Fitting an antibody to a MerR family regulator

An arginine on a helix, with more arginines and a tyrosine nearby, marks this site on a MerR family DNA-binding transcriptional regulator from Actinomycetes. The binder is an antibody Fv, numbered sequentially along each chain. All structures and effects here come from comparing computed models, and none is measured.

Target: MRIGELSARSGASVRSLRYYEEQGLLTAGRDSAGRRRYPESAVARVALIRRGFAASLSSRVIADLLPLLEAACVPRSRALLDAERQRLEAQIAAMTQARTRLDEVIALVTDPTRKCDA

Starting design: VH: QVQLQESGPGLVKPSETLSLTCAVSGHSIFGFALWGWIRQPPGRGLEWIGSIFDPDNTKTNPSLKSRATISVDTSKNQFSLKLNSVTAADTAVYYCARYSLDDDDDVYWGQGTLVTVSS VL: DIQLTQSPSFLSASVGDRVTIICRASQGIEESLAWYQQKPGKAPKLLIYAASKLQSGVPSRFSGSGSGTEFTLTISSLQPEDFATYYCQQDDSRPWTFGQGTKVEIK

Structure prediction before any mutation:
Amino acid sequence: MRIGELSARSGASVRSLRYYEEQGLLTAGRDSAGRRRYPESAVARVALIRRGFAASLSSRVIADLLPLLEAACVPRSRALLDAERQRLEAQIAAMTQARTRLDEVIALVTDPTRKCDA
Amino acid sequence: QVQLQESGPGLVKPSETLSLTCAVSGHSIFGFALWGWIRQPPGRGLEWIGSIFDPDNTKTNPSLKSRATISVDTSKNQFSLKLNSVTAADTAVYYCARYSLDDDDDVYWGQGTLVTVSS
Amino acid sequence: DIQLTQSPSFLSASVGDRVTIICRASQGIEESLAWYQQKPGKAPKLLIYAASKLQSGVPSRFSGSGSGTEFTLTISSLQPEDFATYYCQQDDSRPWTFGQGTKVEIK
């Protein structure tokens, strides 16, 4: 299929499909006119790539994950995803702490005895 | 609702470094997007400078011979351009832009800022 | 790098005219072409993406066609607000490149 059909069937925009190709996540064949050609399996592969980015995985992690999923390698796929989950949990904790610190600053400047001369 | 605003010096001396910042509001810089810089010499056409997705995914135009560096400051929700060793040929209006990577191909542009390279 | 060449570079037209601008690519880019409108002192505005898809909020008098190496922007009935410079841009491969522009002026 051509890139326009892949875009329609997968929901990914043409710019996104070009980006996936640049990142090595998606590979197109070329026809005699030099046009990109994709197998039927590309629809499912694009769906997995979109799910990976929606879960905030890097393109490198997605590139490592895709062959493991295609080979049904559950232990290695699980180990990779658990490491990424731990990274996300650490980021959530850091942002929660930052929000708590900001709330403390807001409380300091919102003292109800404080006056604001107009 | 994404708004982009360029800032930086309007005048830069030859051989110095041009440094611009794009402030992003109405959207997190960590969304699905490419963050880019484009320039336009006065009365001339548009030239793509480069884009960044994250620090490991930066691309620049080879015509700039590695003089351009694009970076992100996540704590300030902004991204930046540095262009080294400027000459009069680098005088242009500089635009920052957001290229969508979701299910559309939208592009959001800043207002542009003129940078003049003059002794 | 993919070079984009626009024809004509300069065009004088009257309100109500049909205007056609051509963009030629130095190699095949399939449908990976956008058209932008730029008015003096303003940022470019996206009109057409993916060769033929109309951007939201753009009047239907604008249309795009083409694939591969030759692309056309058409304005079916030129309006006073359409006097501007028009650029094609490819995003098939890096570096992304622009055509040299076509300035459309009042006759």

The starting design is the first baseline. Its light-chain S32 in CDR-L1 hydrogen-bonds to target R18, and D92 in CDR-L3 forms salt bridges with target R18 and R36. Would dropping light-chain S32T/D92E from consideration mean missing a better predicted binder? No, it is predicted to bind about the same, so the baseline stays. T32 rests against R18, while E92 keeps both salt bridges, suggesting room for a longer acid.

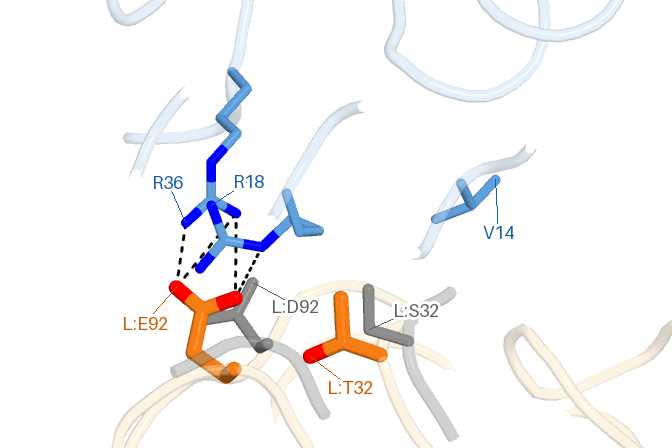
Light-chain S32T/D92E beside target V14, R18 and R36, with old side chains gray, new ones orange and target residues blue. Each close-up shows one of several predicted models, with close polar atoms joined by dashes; a bond that most other predictions lack is treated as absent in the text.

Heavy-chain F32 in CDR-H1 lies against target F53, and L101 in CDR-H3 against target R15 and Y19. Compared with the baseline, does F32V/L101Y improve predicted binding? No, it declines. V32 still touches F53, but Y101 meets target Y20 instead, and CDR-H3 loses backbone hydrogen bonds to target S13 and R15. The bulky ring may displace the loop.

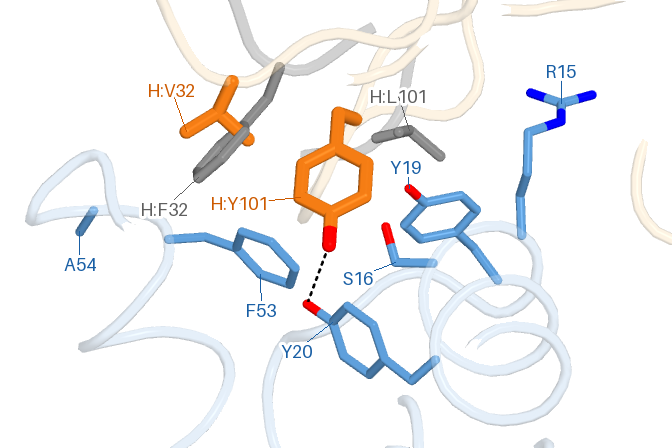
Heavy-chain F32V/L101Y near target R15, Y19, Y20 and F53.

Heavy-chain F53 in CDR-H2 contacts target Y19 and F53, while light-chain E30 in CDR-L1 pairs with target R18 and R36 and touches R35. With heavy-chain F53Y and light-chain E30D, would predicted binding get stronger? Yes, and this design becomes the baseline. Y53 keeps both aromatic contacts, D30 concentrates on R36, and light-chain D92 gains a backbone hydrogen bond to R18. The shorter acid may fit better, though either mutation could be responsible.

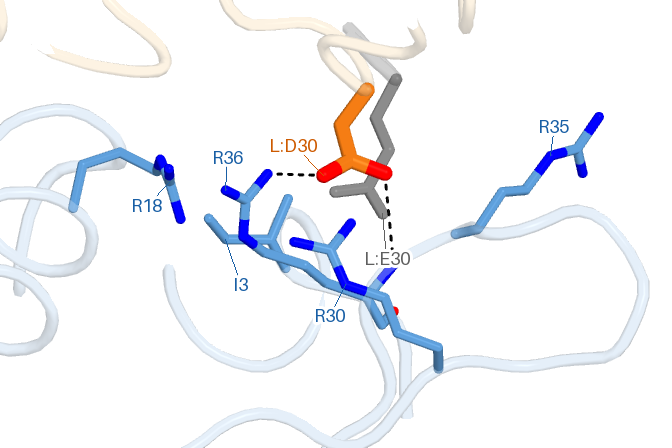
Light-chain E30D near target R18, R35 and R36.

Heavy-chain F32 and L101 still cover target F53, R15 and Y19, and the backbone of D106 in CDR-H3 bonds to R15. Suppose heavy-chain F32I/L101I/D106N were present: would the predicted binder be poorer? Yes, far poorer. I32 and N106 retain their contacts, but I101 trades R15 for target S16. Altered packing and one less negative charge near R15 could both matter.

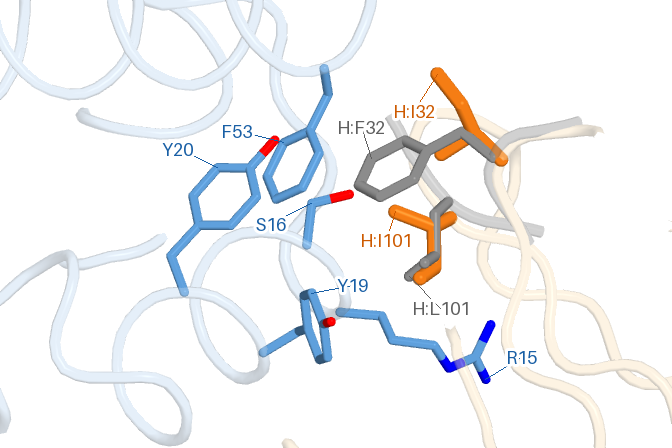
Heavy-chain F32I/L101I near target R15, S16, Y19 and F53.

Heavy-chain Y99 in CDR-H3 leans on target R15, and light-chain D92 pairs with target R18 and R36. Would skipping heavy-chain Y99Q with light-chain D92K mean overlooking a better predicted binder? No, predicted binding falls sharply. No reliable pose emerges, so new contacts are unknown. Lysine facing arginines is plausibly repulsive, and glutamine lacks a ring to shield R15.

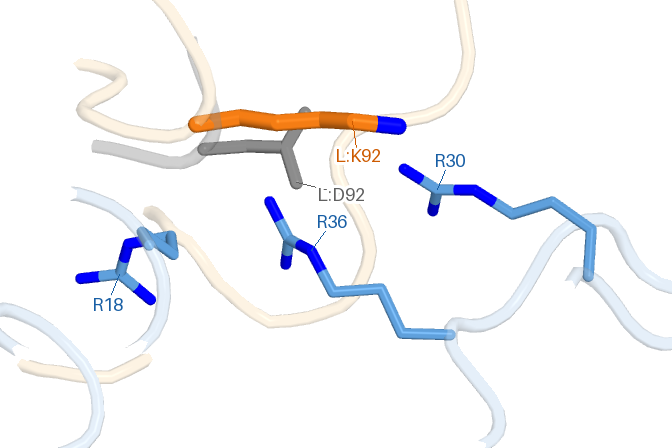
Light-chain D92K near target R18, R30 and R36.

Heavy-chain D105 in CDR-H3 hydrogen-bonds to target S13 and R15 and forms a salt bridge with R15, while light-chain D92 holds target R18 and R36. Does heavy-chain D105Y with light-chain D92E improve on the baseline's predicted binding? No, it is far weaker. Y105 finds no stable contact, and heavy-chain D102 loses bonds to target S13 and S16. Since E92 keeps its salt bridges and was tolerated earlier, losing D105 is the likelier cause.

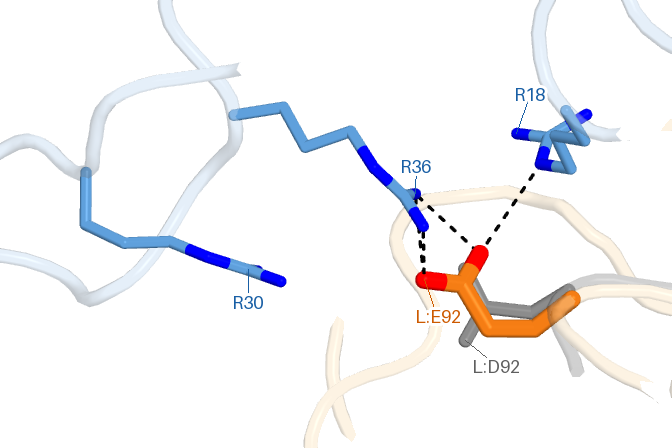
Light-chain D92E near target R18, R30 and R36.

Heavy-chain Y53 sits against target Y19 and F53, and Y99 against target R15. If the heavy chain carried Y53I/Y99W, would predicted binding strengthen? No, it would stay about level, leaving the baseline unchanged. I53 only grazes Y19, while W99 still covers R15. Another aromatic ring seems acceptable at 99, although opposing effects could be cancelling.

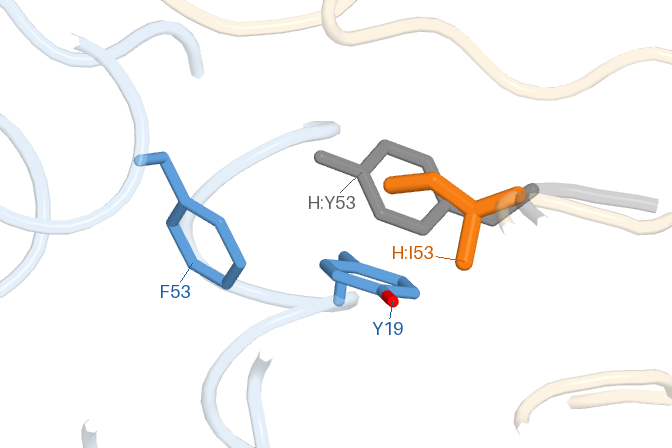
Heavy-chain Y53I near target Y19 and F53.

Heavy-chain F32 and Y99 lay their rings against target F53 and R15, respectively. Would F32W/Y99L make a poorer predicted binder? Yes, a much poorer one. The model cannot place it with confidence. Tryptophan may crowd position 32, but this is also another large loss in a design without a ring at 99.

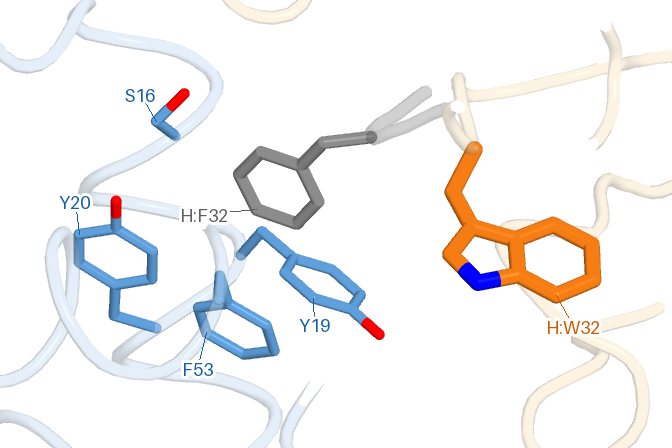
Heavy-chain F32W, laid onto the baseline pose, near target Y19, Y20 and F53.

Light-chain S32 now only brushes target V14 and R18, while D92 bridges to target R18 and R36. Would leaving out light-chain S32N/D92F mean missing a better predicted binder? Yes, it is predicted to bind better and becomes the baseline. N32 touches V14 and hydrogen-bonds to its backbone. F92 lies against both arginines and keeps the backbone bond to R18. Asparagine's reach and a ring's fit against flat arginine groups may together outweigh the lost salt bridges.

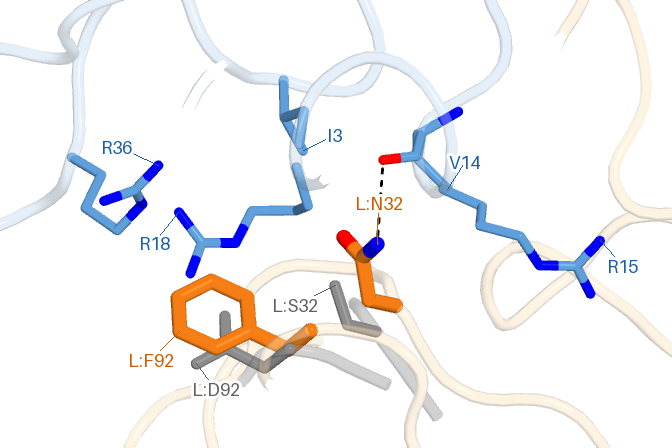
Light-chain S32N/D92F near target V14, R18 and R36.

Light-chain N32 thus holds target V14, and F92 covers target R18 and R36. Against this baseline, does N32D/F92L improve predicted binding? No, it declines steeply. D32 pairs with the arginines instead of V14, L92 scarcely reaches R36, and the pose shifts, costing heavy-chain D102 its bonds to target S13 and S16. New salt bridges apparently cannot make up for the disturbed fit.

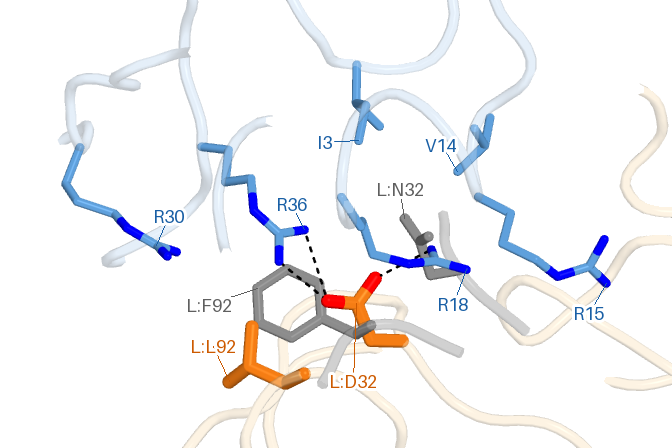
Light-chain N32D/F92L near target V14, R18 and R36.

Heavy-chain Y99 rests on target R15, and the backbone of neighboring S100 bonds to it. With heavy-chain Y99R/S100R, would predicted binding get stronger? No, it would weaken greatly. No trustworthy pose remains. Added positive charges beside R15 probably repel it, and the ring at 99 is gone again.

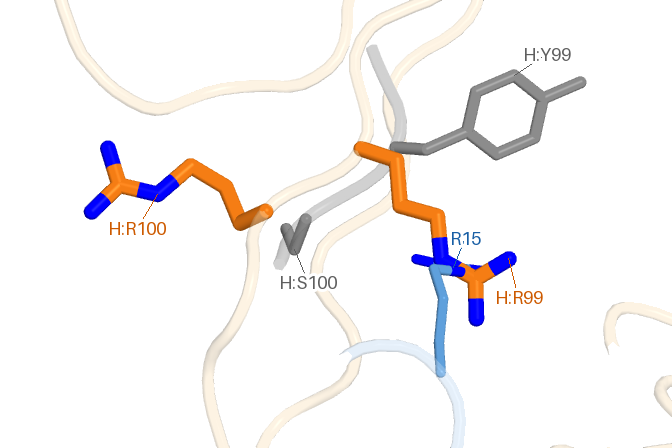
Heavy-chain Y99R/S100R, laid onto the baseline pose, beside target R15.

Heavy-chain D103 in CDR-H3 lightly touches target G11, S13 and R50, while light-chain D30 contacts target I3 and pairs with R36. Suppose heavy-chain D103N and light-chain D30L were present: would predicted binding be poorer? Yes, it would. N103 settles against G11, and L30 keeps the packing but loses the salt bridge. Removing acids probably costs attraction to this basic surface.

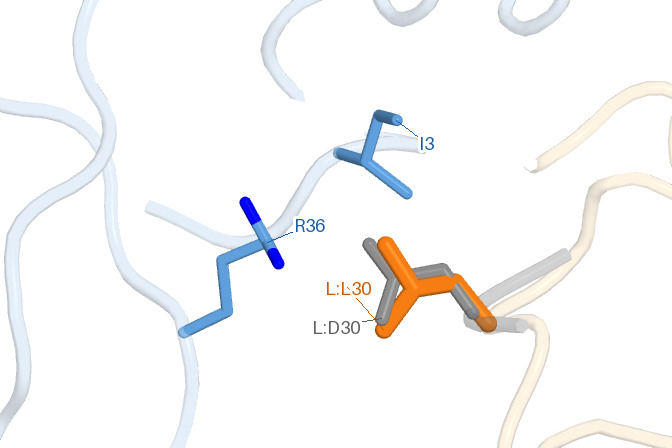
Light-chain D30L near target I3 and R36.

Heavy-chain Y53 contacts target Y19 and F53, light-chain F92 covers target R18 and R36, and light-chain R94 in CDR-L3 pairs with target E22. Would discarding heavy-chain Y53F with light-chain F92E/R94K forfeit a better predicted binder? No, predicted binding is about equal, and the baseline stands. Heavy-chain F53 keeps the aromatic contacts, K94 keeps the salt bridge, and E92 pairs with target R18, R30 and R36. Charge pairing seems able to replace ring packing at 92.

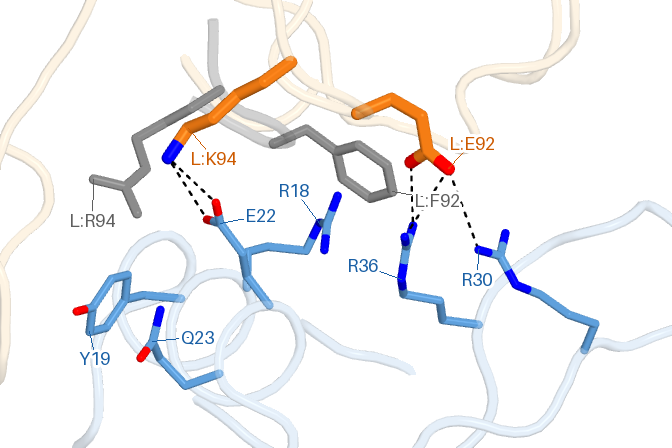
Light-chain F92E/R94K near target R18, E22, R30 and R36.

Light-chain N32 still bonds to target V14, with F92 against target R18 and R36. Does N32H/F92W improve predicted binding over the baseline? No, it drops heavily. H32 leaves V14 for the arginines, and although W92 retains its contacts, light-chain D30 loses its packing against target I3 and R36. The larger side chains may crowd this corner.

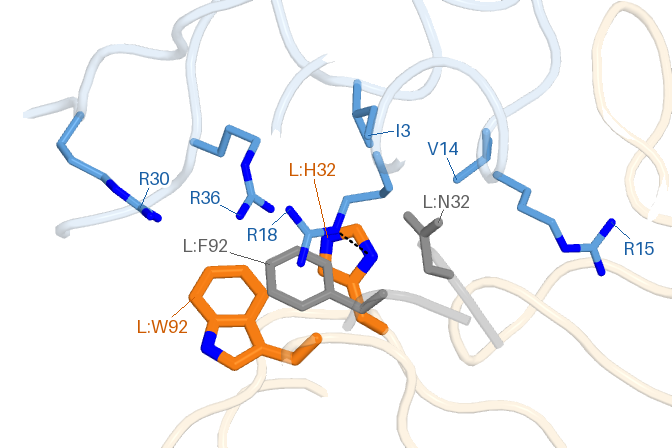
Light-chain N32H/F92W near target I3, V14, R18 and R36.

Heavy-chain D104 in CDR-H3 bonds through its backbone to target S13, and light-chain K53 in CDR-L2 just reaches target S7. With heavy-chain D104G and light-chain K53V, would predicted binding strengthen? No, it would be far weaker. G104 keeps its bond, V53 has no lasting contact, and heavy-chain D102 loses bonds to S13. Glycine may loosen the loop, but the contacts hardly explain so large a loss.

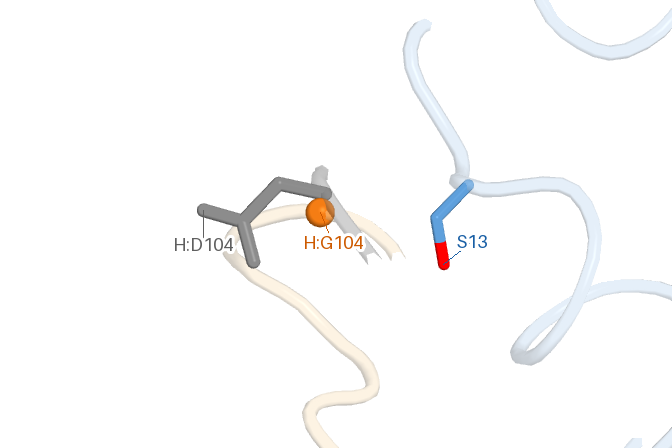
Heavy-chain D104G beside target S13.

Heavy-chain F32 touches target F53 and A54, light-chain D91 in CDR-L3 pairs with target R15, and light-chain F92 covers target R18 and R36. Would heavy-chain F32H with light-chain D91E/F92D make a poorer predicted binder? No, a better one, and all these mutations are kept. H32 stays against F53, E91 keeps the R15 salt bridge, and D92 restores those to R18 and R36. Light-chain N32 and A50 both touch target V14. Charge pairing alongside that packing may explain the gain, though no mutation is isolated.

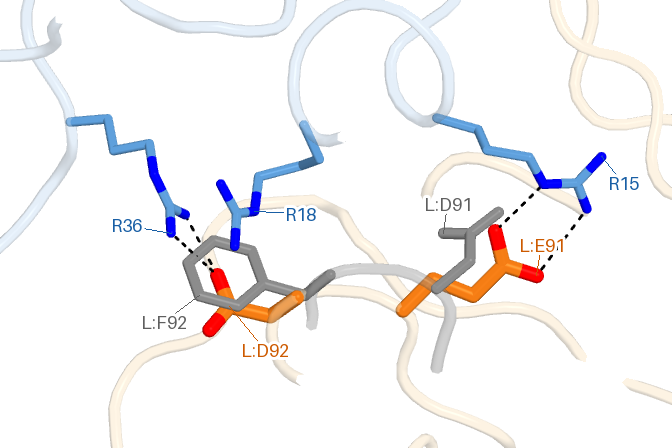
Light-chain D91E/F92D near target R15, R18 and R36.

This last design is the best overall, with a confidently modelled interface and far better predicted binding than the start. It carries heavy-chain F32H/F53Y and light-chain E30D/S32N/D91E, with light-chain 92 back at aspartate.

Final design: VH: QVQLQESGPGLVKPSETLSLTCAVSGHSIFGHALWGWIRQPPGRGLEWIGSIYDPDNTKTNPSLKSRATISVDTSKNQFSLKLNSVTAADTAVYYCARYSLDDDDDVYWGQGTLVTVSS VL: DIQLTQSPSFLSASVGDRVTIICRASQGIDENLAWYQQKPGKAPKLLIYAASKLQSGVPSRFSGSGSGTEFTLTISSLQPEDFATYYCQQEDSRPWTFGQGTKVEIK

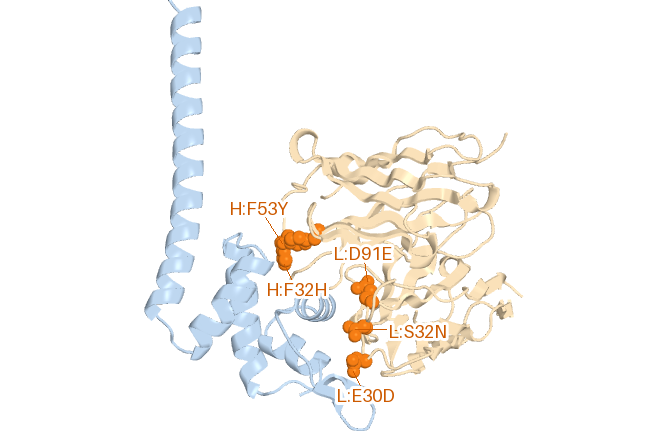
The final complex, target pale blue and binder pale orange, with side chains that differ from the start as orange spheres.

For this target, the predictions favor surrounding R15 with an aromatic ring at heavy-chain 99, leucine at heavy-chain 101, aspartate at heavy-chain 105 and an acid at light-chain 91. They also favor keeping the acidic CDR-H3 intact, with its backbone bonded to target S13, R15 and S16.

On the light chain, the models favor aspartate at 30 for target R36, asparagine at 32 beside target V14, an acid or phenylalanine at 92 for target R18 and R36, and a positive side chain at 94 for target E22. Modest rings at heavy-chain 32 and 53 suit target F53 and Y19, though the ring at 53 appears replaceable.

The predictions disfavor positive charges facing the arginines, removing acids from CDR-H3, losing the ring at heavy-chain 99, and extra bulk at heavy-chain 101 or at light-chain 32 and 92 together. Because the mutations came in groups, each preference remains an inference.